# A nanobody against a Nannocystis cupin domain protein

The surface covered by the nanobody was a patch of short strands and connecting loops on a cupin domain-containing protein from Nannocystis. It offered exposed backbone, small nonpolar side chains, and several lysines and glutamates. All structures and effects on binding described here are computed predictions, not measurements, and may be mistaken.

Target sequence: MSRTGSAILFLIAMTAGCDRAPTTKSEPTPAEVAKPEPPKSPPLPAAVTSLAQAEHRQKGGGAAQIWALARGQNAFLGKLEMAPGGKVPEHRDPTEEYIHILSGSGKFMIDGQSHEVGPGTTIYMPPGALVSFENGPEPLVAIQVFAGPEPAAKYDAWERVPASP

Starting nanobody sequence: QVQLQESGGGLVQPGGSLRLSCAASGDIFSGGLMGWYRQAPGHQRELVAVKGSFGGTKYTESVKGRFTISRDNARKMVYLQMNSLKPEDTAVYYCNAKIIIFDADDFEEYLYWGQGTQVTVSS

Numbering runs sequentially along each chain and follows no antibody scheme. At the start, the binder's CDR1 and CDR2 loops gathered around target E134 and P137, while CDR3 paired its backbone with target G85 and K87 and reached across to A63. Every substitution below was in the binder. Each variant was built on, and compared with, the best design so far, called the reference.

1. L33->G in CDR1 and F102->G in CDR3 were together expected to hurt badly. Binder L33 had rested on target P84, G85 and P137, while F102 had covered A63, A64, M82 and G86 and paired its backbone with K87. The variant could not be placed on the target with confidence. Losing two nonpolar anchors was the likely cause, though their shares could not be separated.

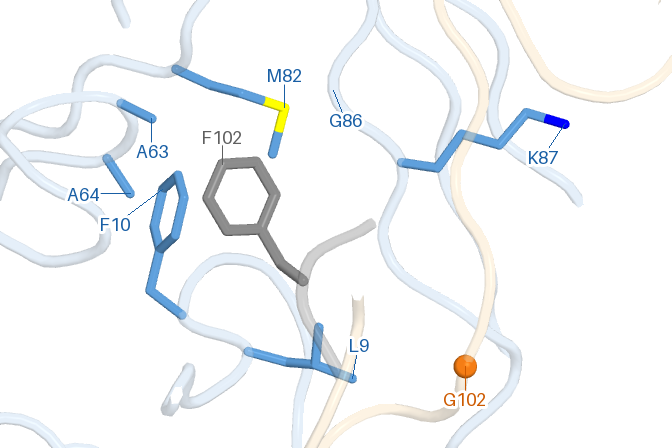
F102->G near target A63, A64, M82 and K87, with the variant laid onto the earlier design's pose; old side chains are gray, new ones orange and target residues blue. The close-ups each come from a single predicted structure, whose polar contacts are dashed; some don't hold up in repeat predictions, and the text doesn't count them.

2. I99->G, in CDR3, made no real difference by the score. The isoleucine had lain against target K87, whereas glycine only grazed G85. Elsewhere, binder F107 left target A63, and the backbone of binder D103 gained a hydrogen bond to target K59. The isoleucine seemed dispensable, but the reference was kept.

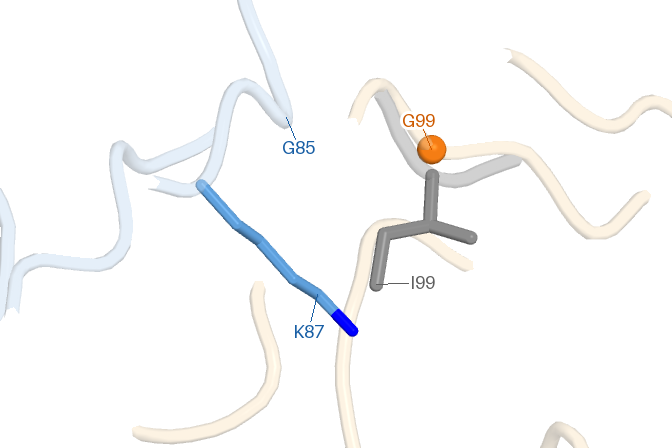
I99->G with target G85 and K87.

3. The CDR3 substitution E109->G was expected to hurt. Neither residue held a steady contact with the target, and the D103 bond to target K59 appeared again, so the contacts did not explain the result. Glycine may have made the loop too flexible.

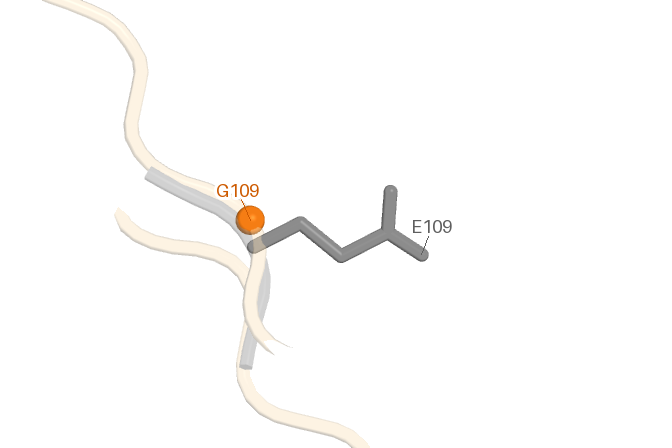
E109->G, with no target residue close enough to be drawn.

4. Making both D103->E and D106->E in CDR3 left the design level with the reference. Binder D103 had only brushed target A7, I8, L9 and P89, while E103 hydrogen-bonded to K59 through its backbone. E106 skimmed K59, where D106 had made no steady contact. Lengthening both acids brought no evident benefit.

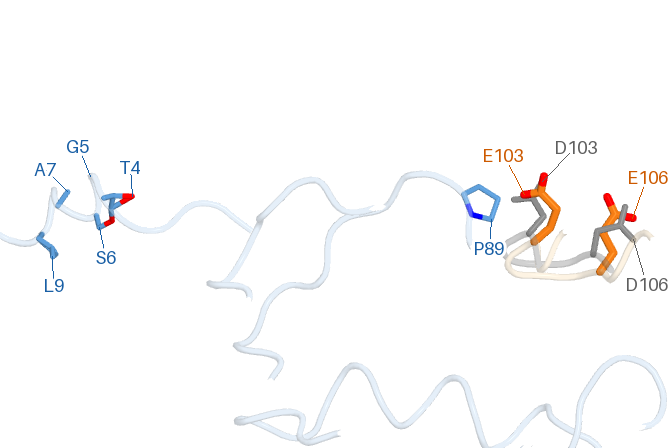
D103->E and D106->E near target T4, S6, A7, L9 and P89.

5. G31->H, in CDR1, was expected neither to help nor to hurt. Glycine had made only glancing contact with target K87 and E134; histidine leaned on K87 and hydrogen-bonded to it. An exposed hydrogen bond often just replaces one to water, which may be why this one added nothing.

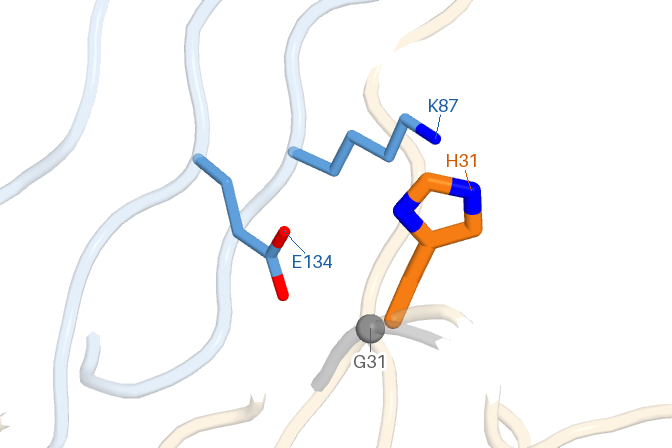
G31->H beside target K87 and E134.

6. With I100->G in CDR3, the design was inferior by the score. The backbone hydrogen bonds from this position to target G85 and K87 survived, and binder D103 again bonded to target K59. Since the pairing remained, the cost probably lay in preorganization: branched isoleucine favors an extended strand, while glycine samples many shapes.

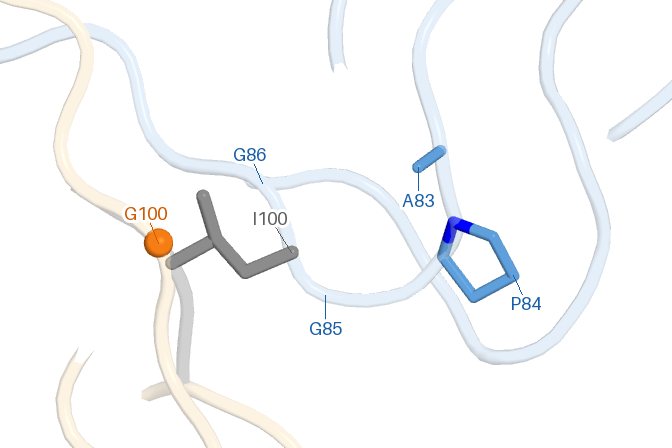
I100->G alongside target A83, P84, G85 and G86.

7. F54->L, in CDR2, was also expected to hurt. The ring had spread over target G106, K107, E116, E134, N135 and G136, but leucine reached only K107 and E134. The D103 bond to target K59 recurred without rescuing the design. A flat ring apparently suited this patch of backbone and long side-chain stems better than a shorter, branched group.

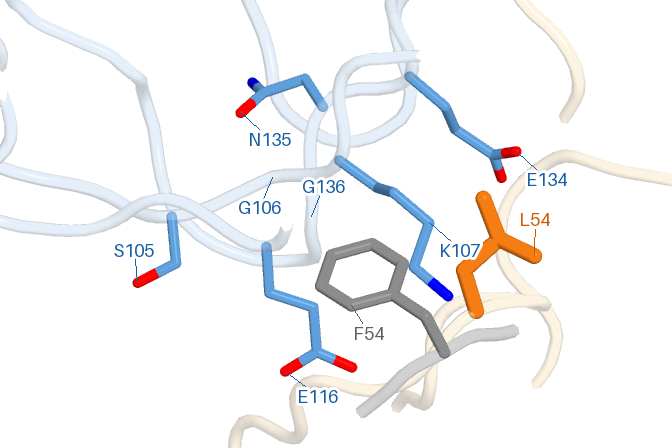
F54->L among target G106, K107, E116, E134, N135 and G136.

8. The CDR3 variant F102->Y proved inferior by the score. Tyrosine kept the phenylalanine's contacts, touched target V88 as well, and hydrogen-bonded to the backbone of A63; binder D103 again reached target K59. The added contacts therefore did not mean a better design. The hydroxyl may have crowded this largely nonpolar spot or been costly to strip of water.

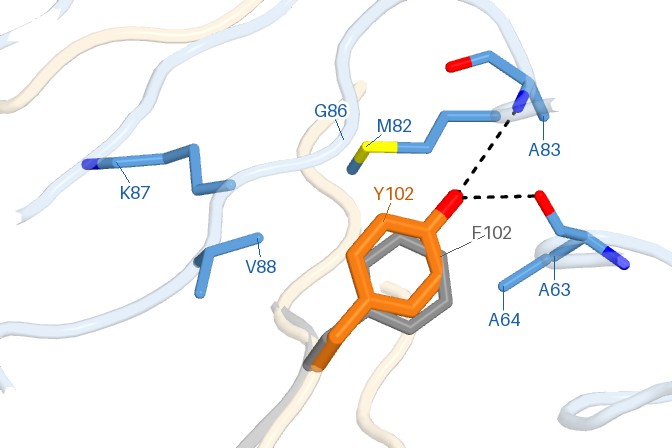
F102->Y among target A63, A64, M82, K87 and V88.

9. Pairing G56->N in CDR2 with F102->I in CDR3 was expected to help. Asparagine settled against target P137, which glycine had hardly reached, and binder K58 joined it there. Isoleucine kept target A64, M82 and the backbone pairing with K87, but let go of A63 and G86. Binder D103 bonded to target K59. A compact, strand-favoring residue plausibly fitted position 102, although this variant could not divide the credit. Both substitutions entered the reference.

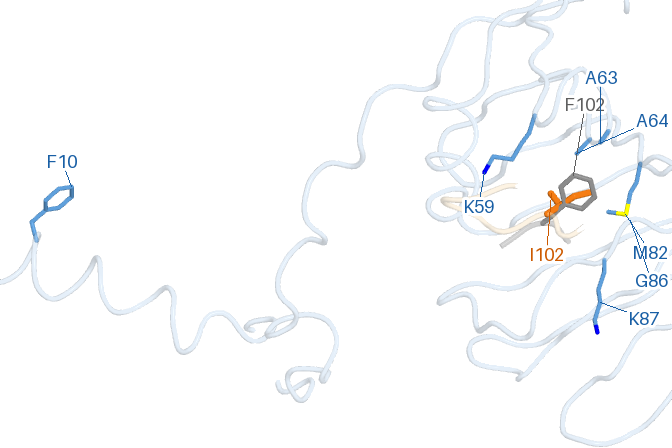
F102->I near target K59, A63, A64, M82 and K87.

10. N56->G in CDR2, combined with A104->S in CDR3, came out about even with the new reference. The packing of position 56 on target P137 faded, while serine kept alanine's backbone hydrogen bond to target K59. This hinted that F102->I had supplied the earlier gain, though the serine could have masked a loss.

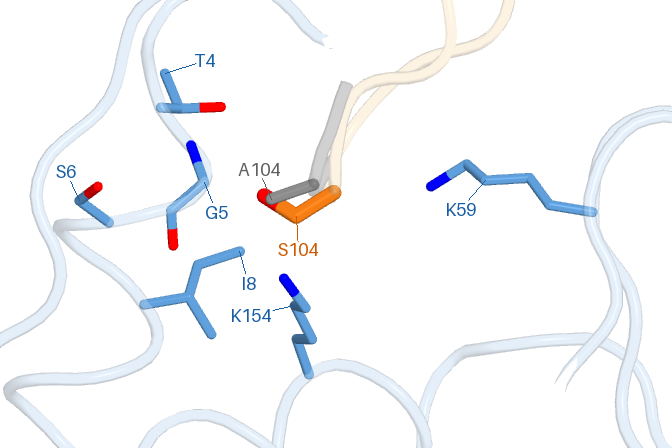
A104->S near target T4, S6, I8, K59 and K154.

11. Reversing a CDR3 charge with E109->R was predicted to change little. Arginine found a hydrogen bond to the backbone of target G60, where glutamate had held no steady contact. Because either charge was tolerated and glycine was not, having a side chain here may have mattered more than its charge.

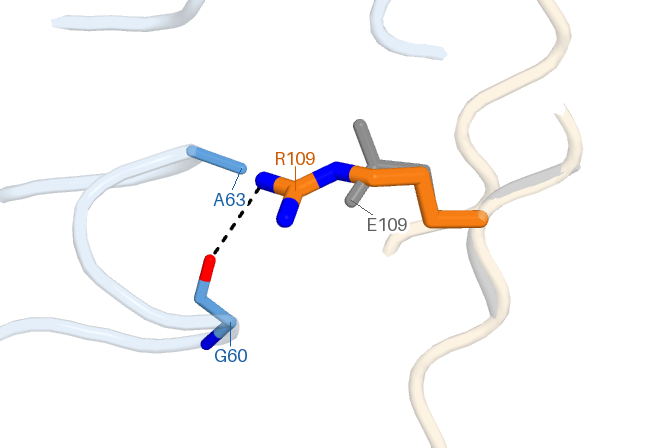
E109->R with target G60 and A63.

12. F107->V, in CDR3, was superior by the score. Valine stayed on target K59 and G60 but gave up the ring's contact with A63. Binder L33 gained target G136, I99 regained K87, and I100 recovered its backbone bond to G85, while I100's packing on G86 and D103's on P89 were lost. The smaller residue may have let CDR3 sit better along the target strand. This variant became the reference.

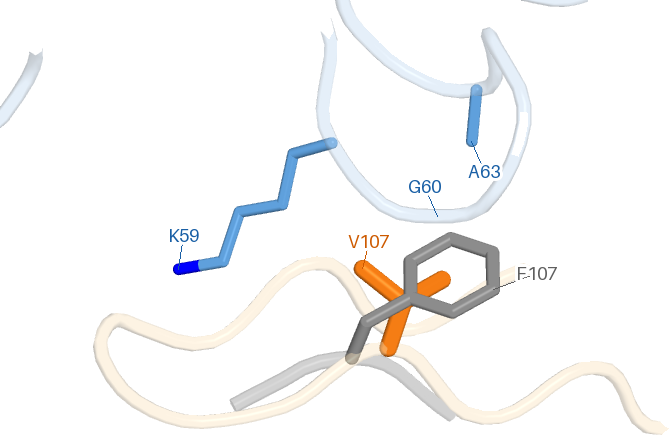
F107->V against target K59, G60 and A63.

13. I101->L merely moved a branch point in CDR3, yet it was expected to hurt. Isoleucine had touched both target K87 and P89, and leucine kept only K87. The backbone hydrogen bond from binder G32 to target E134 also disappeared, suggesting that the altered shape shifted the binder's seating as far away as CDR1.

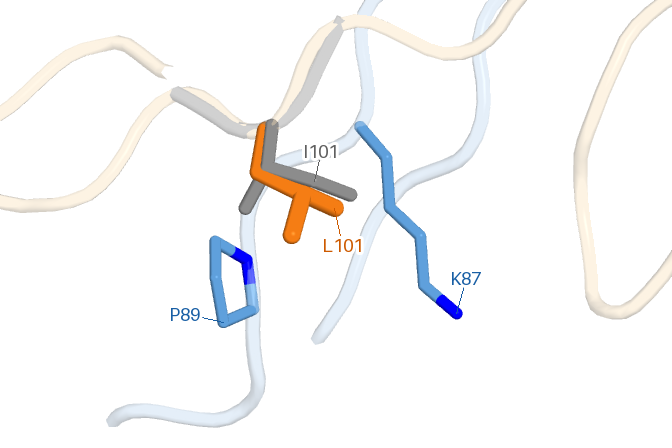
I101->L beside target K87 and P89.

14. In CDR2, G52->S was expected to help. Glycine had made no lasting contact, and serine came only lightly against target G136 and P137. So faint a contact hardly explained the gain; serine may instead have steadied the loop carrying binder S53 and F54. The substitution was carried forward.

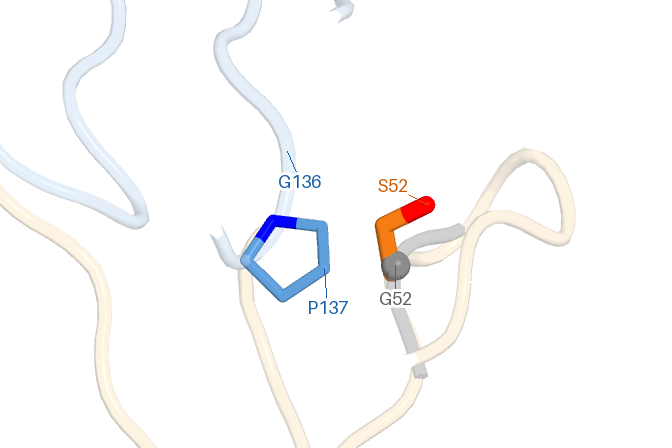
G52->S near target G136 and P137.

15. V107->Y gave a CDR3 that was inferior by the score. Like phenylalanine before it, tyrosine reached target A63 in addition to K59 and G60. Binder F54 picked up target G136, but I99 lost K87. Both aromatic residues fared worse than valine here, consistent with a ring disturbing the loop's seating.

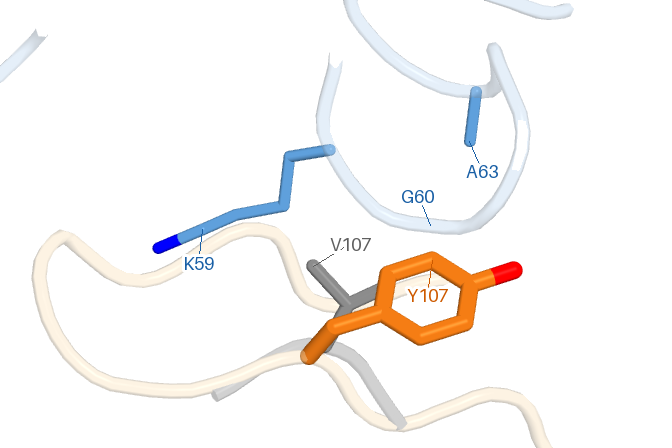
V107->Y against target K59, G60 and A63.

16. A104->Q, in CDR3, was neither superior nor inferior by the score. Glutamine preserved alanine's hydrogen bond to target K59, as serine had. That bond used the binder's backbone, which probably explains why the side chain mattered so little.

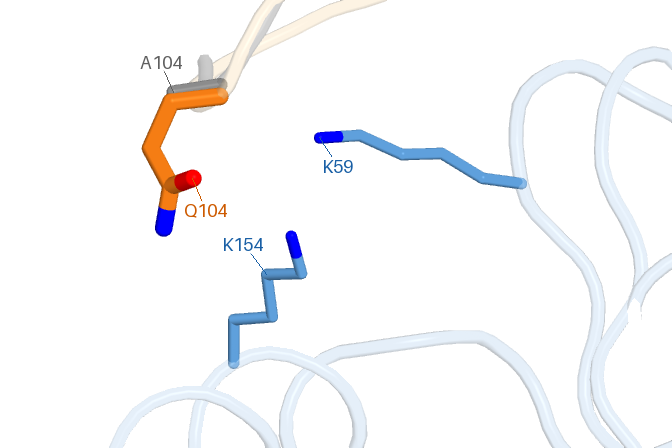
A104->Q with target K59 and K154.

17. The CDR2 substitution T57->Y had no appreciable predicted effect. Threonine and tyrosine alike only skirted target P137, so the larger side chain found nothing more to rest on. The reference stayed as it was.

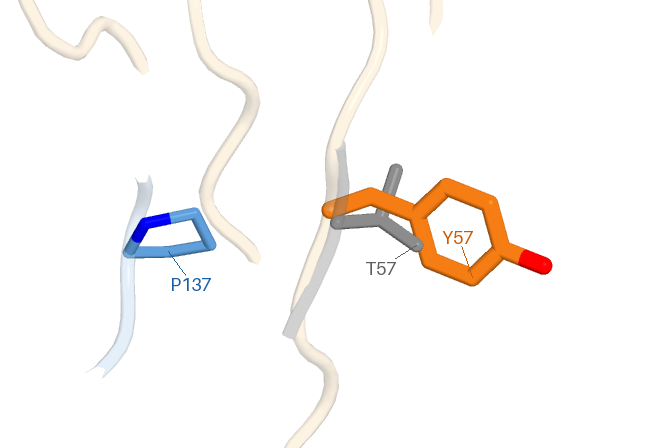
T57->Y near target P137.

The best design overall was variant 14, carrying G52->S, G56->N, F102->I and F107->V. It was far superior to the starting nanobody by the score, and its interface was predicted with confidence.

Final nanobody sequence: QVQLQESGGGLVQPGGSLRLSCAASGDIFSGGLMGWYRQAPGHQRELVAVKSSFGNTKYTESVKGRFTISRDNARKMVYLQMNSLKPEDTAVYYCNAKIIIIDADDVEEYLYWGQGTQVTVSS

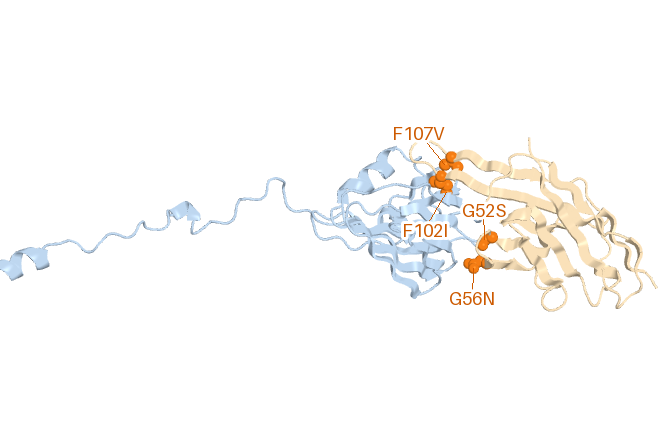
The final complex, with the target pale blue, the binder pale orange and the side chains that differ from the start as orange spheres.

For this target, the predictions favored a CDR3 that paired its backbone with target G85 and K87, using isoleucines at binder positions 100 to 102. I100 probably supported the strand shape, I101 covered target K87 and P89, and I102 met the nonpolar patch of A63, A64 and M82. Near target K59 and G60, a compact valine at binder 107 was preferred, while the bonds from 103 and 104 to K59 needed only backbone.

At the other end of the site, the predictions favored an aromatic ring at binder 54 over target G106, K107 and E134, and serine over glycine at 52. The best design also kept binder L33 on target P84 and P137, hydrogen bonds from binder G32 and S53 to target E134, and a salt bridge from binder K58 to target E138, though none was tested alone.

The changes to avoid, by these predictions, were glycine at binder 100 or 109, glycine at 33 and 102 together, leucine at 54 or 101, tyrosine at 102 and aromatic rings at 107. Extra side-chain hydrogen bonds from 31, 102 or 109 brought no expected gain, suggesting that fit and loop shape mattered more than added contacts.